# Mutating a nanobody against single-stranded DNA-binding protein

The target is single-stranded DNA-binding protein from Gammaproteobacteria.

Target sequence: MSRGMNEVRIVGNVGNDPEIKTLDGGQKLVNFSVATSDSWLDKETNERKEVTEWHRITLFGKSAEIAEKYVKKGTLVLIEGQLKTRKYNDNGTERYALGISVPPQGFQILSGGRKAEQSEPPQQS

Starting nanobody, numbered sequentially along the chain: QVQLVESGGGLVQAGGSLRLSCAASRSVSKILYAGWYRQAPGKQRELVADIFGNGGINYADSVKGRFTIARDNAKNTAYLQMNSLKPEDTAVYYCNAVFLNQRGGGLWGQGTQVTVSS

In silico complex, binder last:
């Protein structure tokens, strides 16, 4: 039973090759970062300025299998998921990180994937 | 069910121009993302240009200065103005779009052929 609404939509480039984790029972989980950037012309210096935000993406199930095979640094992806705070232990210190948990239908490779994925757009539904 | 429809493709001589349109099949709200992609036979699909709801625009290096992406939120339509076309621009062009009121991720059109003869 769910209450509230938690939705995130991001289009951006993958920052590093996916990190794969196999859970107990054989289920795969894939993590990677996605960059989004704002760019503008600084009126005082007449220089192009840019600020990048990094988003931590977690995929499960079929999407994780697809990402393991086809996602690499630079791949352009569309993400529809939910914000999730994760707790993890860093050498005895408890830490928290914001990430995005992505259901299978919330992941698409738009361009720049590994060779076998390049010829088919995601199914519309 | 919303569908995207690309139009404006065709056969054109090198140096010519075409304007592609990508429109929703029914009334939708603000465009949050629109991207034009192209795929030539035997090649990977590549981003040509995209535009975000906040006005951010990106172009592939191969088309900078020749192509212009735009959107019209009143018509829920994205456009790609392609000038100074080269034979290397020959491909099927697809649009991908995300609308504020449309759930289920980015929608793809069926593609429109652009052929540039030398």
């Amino acid at each position: 039973m769910s209450r509230g609404m938690n939705e995130v939509r991001i289009v951006g480039n993958v920052g590093n090759d996916p990190e794969i984790k196999t859970l107990d029972g054989g289920q795969k989980l894939v993590n990677f970062s996605v960059a989004t950037s704002d760019s503008w012309l600084d009126k005082e210096t007449n220089e192009r300025k840019e600020v990048t935000e990094w988003h931590r993406i977690t995929l499960f199930g079929k999407s994780a299998e697809i990402a393991e095979k086809y996602v690499k640094k630079g791949t352009l992806v569309l993400i529809e998921g939910q914000l999730k705070t994760r707790k993890y232990n860093d050498n005895g210190t408890e830490r928290y990180a914001l990430g995005i948990s992505v259901p299978p239908q919330g992941f698409q490779i738009l361009s720049g994937g590994r060779k076998a994925e390049q010829s088919e757009p995601p199914q519309q539904s | 069910q919303v569908q995207l429809v690309e139009s404006g493709g065709g056969l054109v001589q090198a140096g010519g121009s075409l304007r592609l349109s990508c429109a929703a099949s029914r009334s939708v709200s603000k465009i949050l993302y629109a991207g034009w992609y192209r795929q030539a036979p035997g090649k990977q699909r590549e981003l040509v240009a995209d535009i975000f709801g906040n006005g951010g625009i990106n172009y592939a290096d191969s088309v900078k200065g020749r192509f212009t992406i735009a959107r019209d939120n009143a018509k829920n339509t994205a456009y790609l103005q392609m000038n100074s076309l080269k034979p290397e621009d020959t491909a099927v062009y697809y649009c991908n779009a995300v609308f504020l009121n449309q759930r289920g991720g980015g929608l793809w059109g069926q593609g429109t052929q652009v052929t540039v003869s030398s």

The structures and binding effects described here, however plausible, are computed predictions and have not been measured.

## Round 1

Gln102Leu alters a CDR3 residue of the nanobody that only grazes target Arg9. Predicted affinity is essentially unchanged, and the starting design remains the baseline. Leu102 forms a backbone hydrogen bond to Arg9, but this bond does not involve the leucine side chain and brings no evident gain.

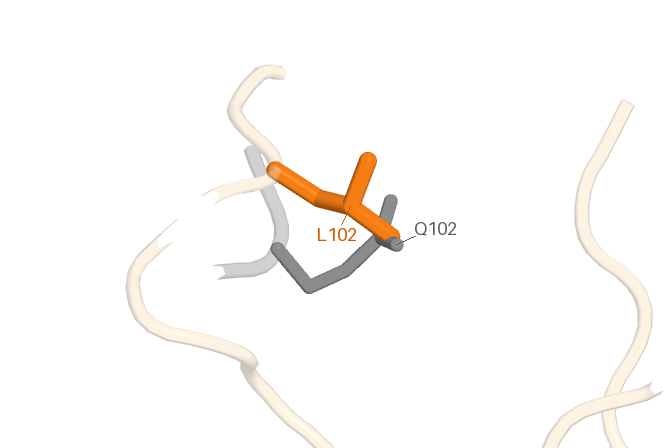
Gln102Leu has no target residue near enough to draw; close-ups show old side chains in gray, new ones in orange and target residues in blue. Here and below, any dashes link polar atoms that lie close in one sampled model; the text counts only contacts that most of the models share.

## Round 2

Phe99Glu/Leu100Ile/Leu107Asn changes three CDR3 residues. Phe99 and Leu100 hydrogen-bond through their backbones to target Arg9, while Leu107 has no lasting contact with the target. The predicted effect is negative, and the mutations are discarded. The variant cannot be placed reliably on the target. Replacing two hydrophobic side chains with polar ones may unsettle the loop, but the individual effects cannot be separated.

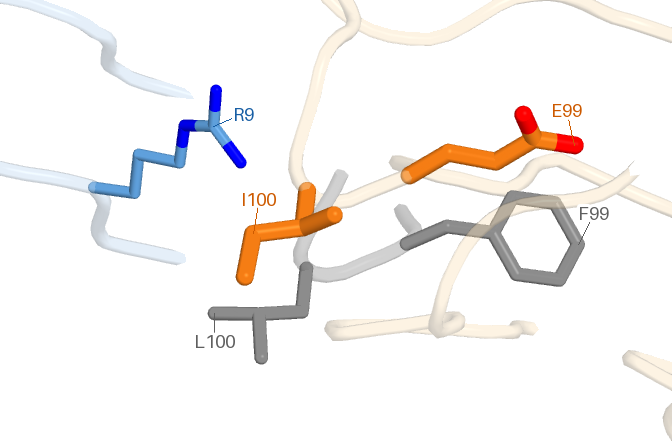
Phe99Glu and Leu100Ile are shown with target Arg9.

## Round 3

Val98Tyr puts a large aromatic ring in CDR3 where valine rests against target Leu78. Predicted affinity falls sharply, so valine stays. No dependable binding arrangement emerges, probably because tyrosine needs more room than this close hydrophobic contact allows.

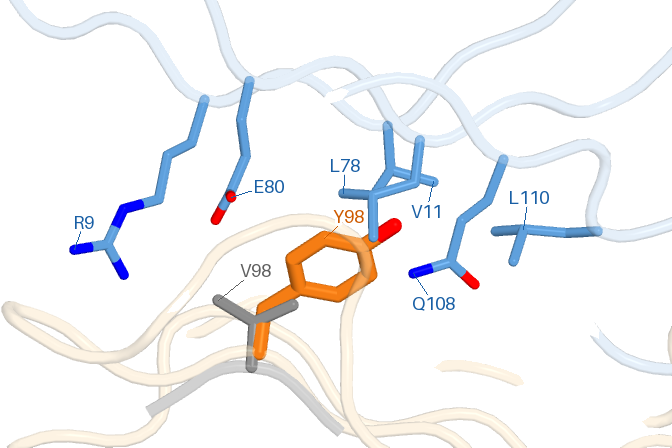
Val98Tyr, overlaid on the baseline pose, is shown with target Arg9, Val11, Leu78, Glu80, Gln108 and Leu110.

## Round 4

In CDR1, Leu32Asp replaces a leucine lying against target Arg9. The predicted effect is neutral, and the baseline stands. Asp32 forms a salt bridge with Arg9, and nanobody Val98 also gains contact with that arginine. The cost of stripping water from the charged groups may cancel the benefit of pairing them.

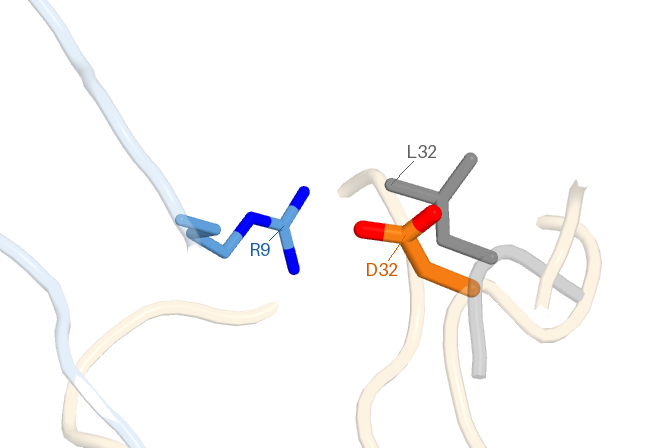
Leu32Asp is shown with target Arg9.

## Round 5

Phe99Ser removes the ring from a CDR3 residue whose backbone bonds to target Arg9. Predicted affinity falls, and phenylalanine is retained. The model gives no trustworthy complex. Serine can make the same backbone bond, so the contacts alone do not explain the loss. The ring may support the loop's shape, which would also fit the result with Glu99 in round 2.

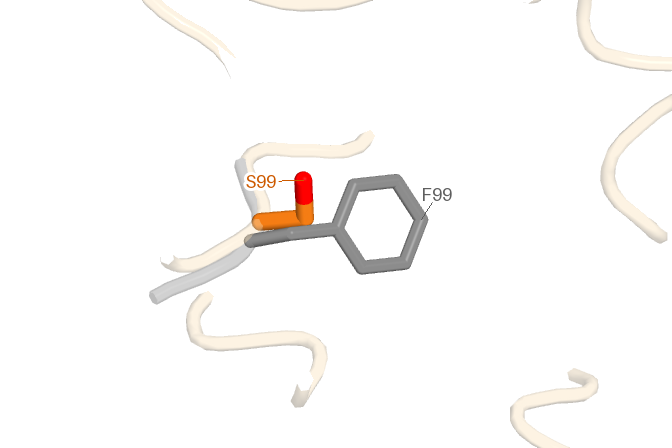
Phe99Ser is shown with no target residue close enough to draw.

## Round 6

Gly106Gln adds a side chain where the CDR3 backbone hydrogen-bonds to target Gln108. The predicted effect is negative, leaving the baseline as it was. The variant's position on the target is uncertain. Glycine may be needed for a close approach to this target strand, or for a backbone conformation that other residues adopt less easily.

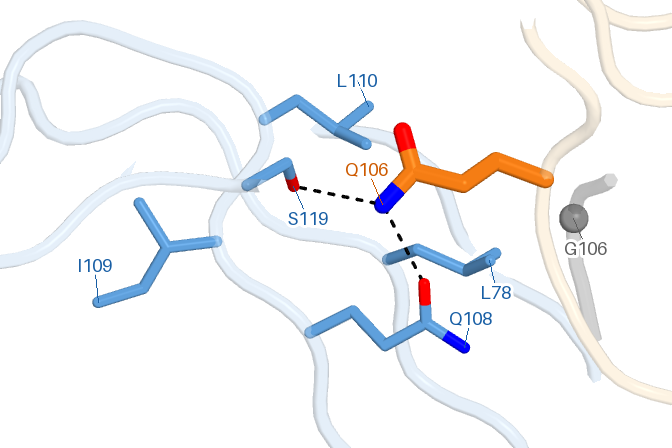
Gly106Gln is shown with target Leu78, Gln108, Ile109, Leu110 and Ser119.

## Round 7

Asn96Trp introduces the largest side chain at the base of CDR3, where asparagine lightly brushes target Leu78, Gln108 and Leu110. Predicted affinity falls steeply, and the mutation is dropped. No convincing docked structure results. Although the two target leucines offer a hydrophobic surface, tryptophan's double ring may be too large for the space above them.

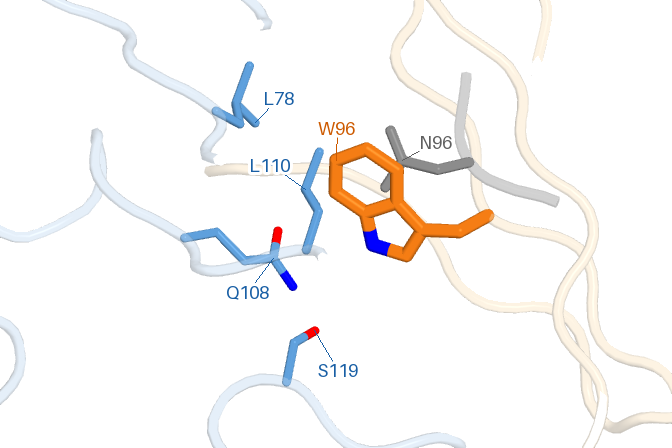
Asn96Trp is shown with target Leu78, Gln108, Leu110 and Ser119.

## Round 8

Gly56Asn/Asn96Phe/Arg103Phe combines one CDR2 mutation with two in CDR3. Gly56 makes no consistent target contact, Asn96 skims target Leu78, Gln108 and Leu110, and Arg103 forms a salt bridge with target Glu7. Predicted affinity rises, and the triple mutant becomes the baseline.

Phe96 now sits firmly against the three residues that asparagine only skimmed. Phe103 gives up the salt bridge and lies across target Glu7, Arg9 and Glu80, whose side chains have nonpolar stretches that can accommodate a ring. Asn56 just reaches target Asp38, and framework Gln44 gains a hydrogen bond to the backbone of target Arg114. Better packing is a likely explanation, with a single ring at 96 fitting where tryptophan may not, but no one mutation can be given the credit.

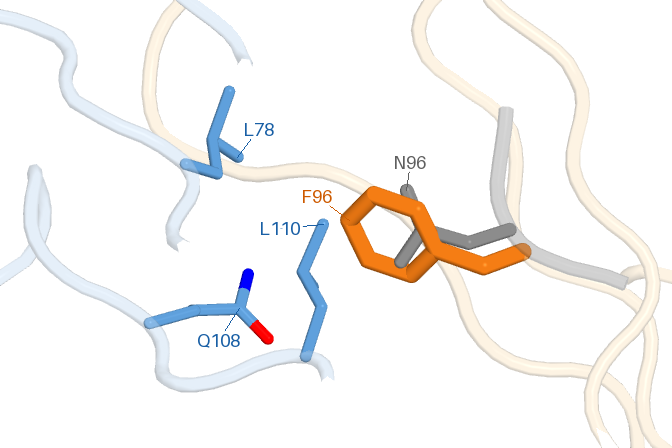
Asn96Phe is shown with target Leu78, Gln108 and Leu110.

## Round 9

Gly106Tyr places a ring at the CDR3 position whose backbone bonds to target Gln108. The predicted effect is strongly negative, so glycine is kept. Tyr106 does contact target Leu78 and Gln108 and hydrogen-bonds to the latter, so its contacts do not account for the loss. Together with round 6, this suggests that a side chain here strains the loop or crowds its neighbors.

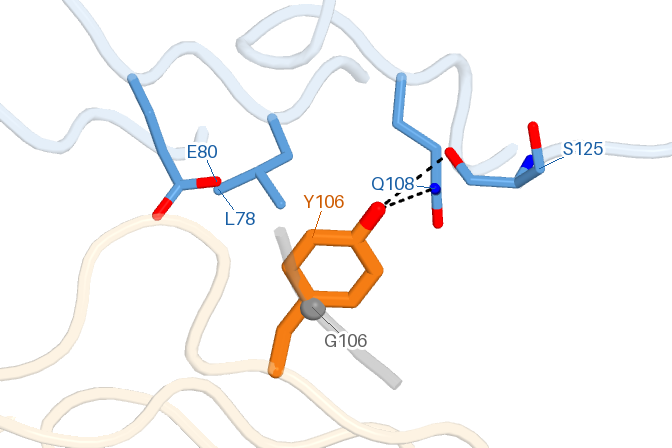
Gly106Tyr is shown with target Leu78, Glu80, Gln108 and Ser125.

## Round 10

Leu32Arg/Val98Asp/Phe103Leu alters CDR1 and CDR3 together. In the baseline, Leu32 is in marginal contact with target Arg9, Val98 meets target Leu78, and Phe103 covers target Glu7, Arg9 and Glu80. Predicted affinity falls a long way, and none of the three is kept. The complex cannot be modelled with confidence. Arg32 could repel Arg9, Asp98 could bury a charge against Leu78, and Leu103 offers less surface than a ring; any of these may contribute.

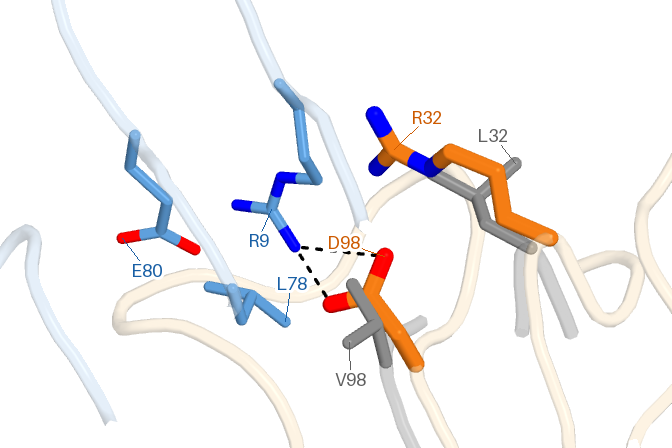
Val98Asp and Leu32Arg are shown with target Arg9, Leu78 and Glu80.

## Round 11

Phe52Ile exchanges a CDR2 ring that leans on target Val11 for a branched aliphatic side chain. The predicted effect is large and negative, and the baseline is unchanged. No reliable placement is found. Both residues are hydrophobic, which suggests that the reach or flat shape of phenylalanine matters here.

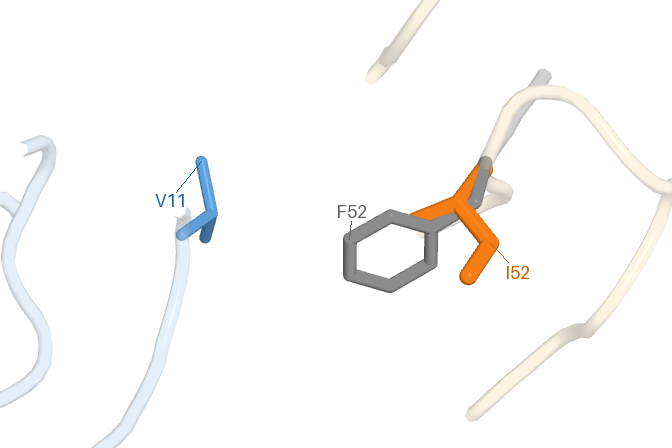
Phe52Ile, overlaid on the baseline pose, is shown with target Val11.

## Round 12

Phe96Arg substitutes a long, charged side chain for the CDR3 ring seated against target Leu78, Gln108 and Leu110. Predicted affinity falls markedly, so Phe96 remains. The variant has no well-defined binding mode. Burying a charge beside two leucines is probably costly, and arginine, like tryptophan, may exceed a space that accepts asparagine or phenylalanine.

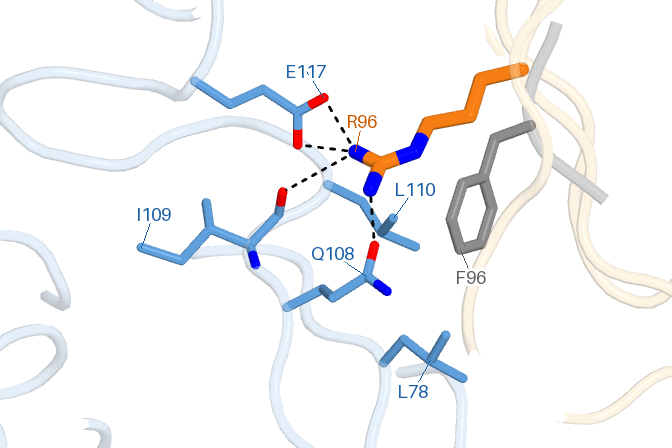
Phe96Arg is shown with target Leu78, Gln108, Ile109, Leu110 and Glu117.

## Round 13

Tyr33Leu/Phe103Tyr/Gly104Pro changes one residue in CDR1 and two in CDR3. Tyr33 contacts target Val11, Phe103 spans target Glu7, Arg9 and Glu80, and the Gly104 backbone hydrogen-bonds to Glu80. The predicted effect is strongly negative, and the set is rejected. The model cannot settle on a complex. Proline restricts the backbone and lacks an amide hydrogen, so it could disrupt the bond to Glu80, but the lost ring at 33 or the added hydroxyl at 103 could also be responsible.

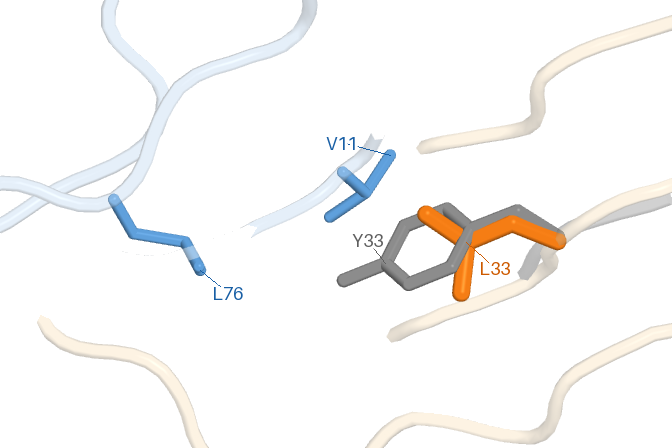
Tyr33Leu, overlaid on the baseline pose, is shown with target Val11 and Leu76.

## Round 14

Asn54His changes a CDR2 residue in faint contact with target Asp38. Predicted affinity holds about level, and the baseline keeps asparagine. His54 has no persistent target contact, and the bond from nanobody Gln44 to the backbone of target Arg114 disappears. Neither interaction appears to be essential.

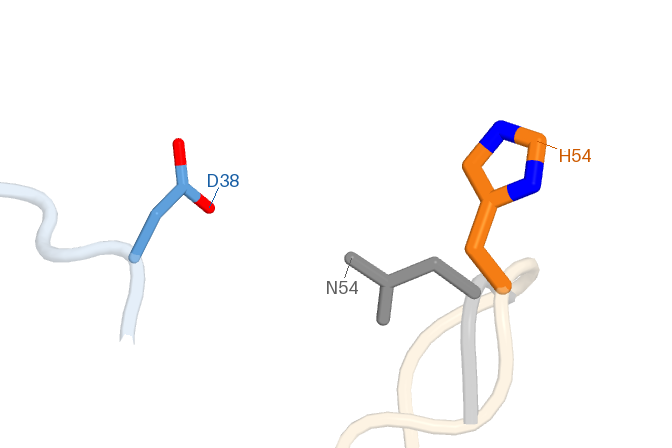
Asn54His is shown with target Asp38.

## Round 15

Gly104Tyr adds an aromatic side chain where the CDR3 backbone hydrogen-bonds to target Glu80. Predicted affinity rises, and this variant becomes the baseline. Tyr104 keeps the backbone bond while nestling against target Glu80, Pro103, Gln105 and Gly106. Nanobody Gly105 loses its own backbone bond to Glu80, but the added packing apparently outweighs that. Unlike proline, tyrosine supplies new surface while retaining the backbone amide hydrogen.

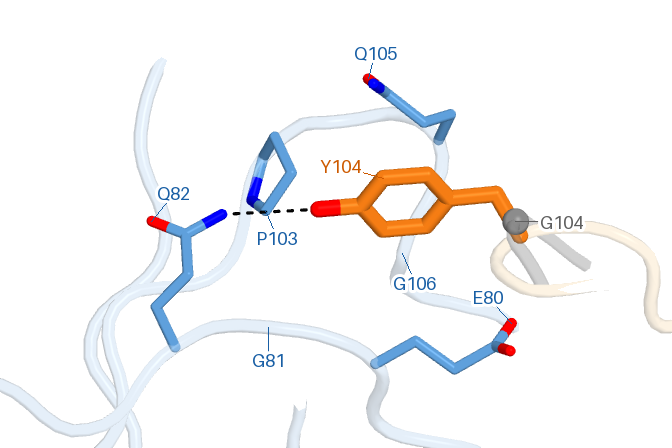
Gly104Tyr is shown with target Glu80, Gly81, Gln82, Pro103, Gln105 and Gly106.

## Round 16

Val98Ala trims two methyl groups from the CDR3 residue touching target Leu78. Predicted affinity falls sharply, and valine is retained. The variant yields no credible docked arrangement. Alanine probably leaves a gap, whereas tyrosine probably overfills the site, pointing to a narrow size requirement.

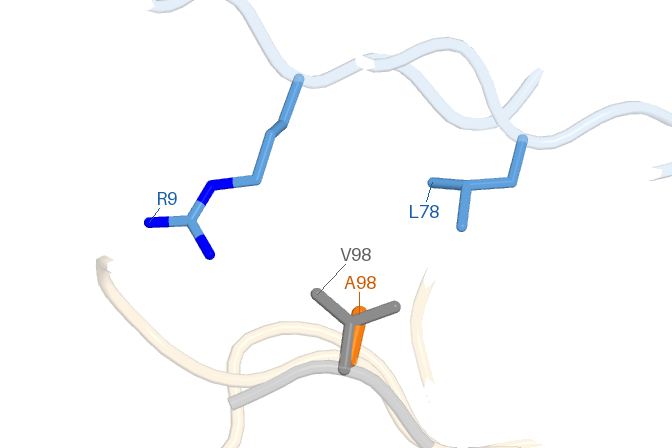
Val98Ala, overlaid on the baseline pose, is shown with target Arg9 and Leu78.

## The resulting design

The best design overall comes from round 15 and carries Gly56Asn/Asn96Phe/Arg103Phe/Gly104Tyr. Its predicted affinity is far higher than that of the starting nanobody, although the modelled interface is only moderately certain.

Final sequence: QVQLVESGGGLVQAGGSLRLSCAASRSVSKILYAGWYRQAPGKQRELVADIFGNGNINYADSVKGRFTIARDNAKNTAYLQMNSLKPEDTAVYYCFAVFLNQFYGGLWGQGTQVTVSS

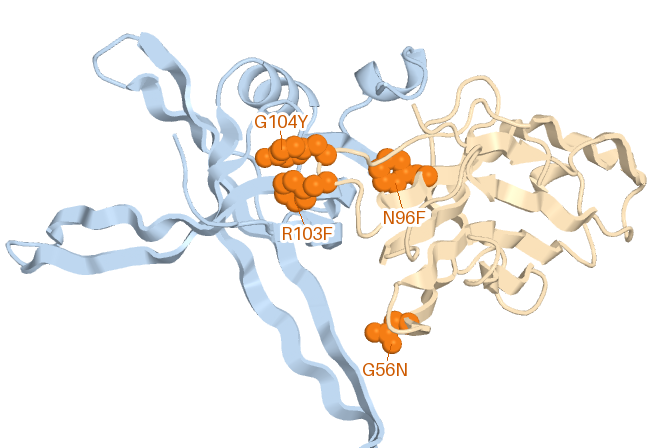
The final complex has the target in pale blue, the nanobody in pale orange and the side chains that differ from the start as orange spheres.

## What this target wants from a binder

The predictions favor closely fitted hydrophobic side chains over the target's strands. Nanobody Phe96 covers target Leu78, Gln108 and Leu110, Val98 meets Leu78, and Phe52 and Tyr33 contact Val11. Nanobody Tyr37, Leu47 and Trp108 extend this surface over target Leu76 and Leu110, while Arg45 bonds to the target backbone, though these framework positions are untested.

In CDR3, the predictions favor preserving the backbone bonds from positions 99 and 100 to target Arg9, from 104 to Glu80, and from 106 to Gln108. They prefer phenylalanine at 99, glycine at 106 and tyrosine at 104, the only position where a single mutation gives a predicted gain. Phe96 and Phe103 also suit the modelled interface, but their benefit is seen only in combination with each other and Asn56.

The changes to avoid in the binder are tryptophan or arginine at 96, a much larger or smaller residue at 98, an added side chain at 106, and loss of the ring at 52 or 99. The substitutions tried at 32, 54 and 102 on their own leave predicted affinity about the same, even when they add a salt bridge or hydrogen bond.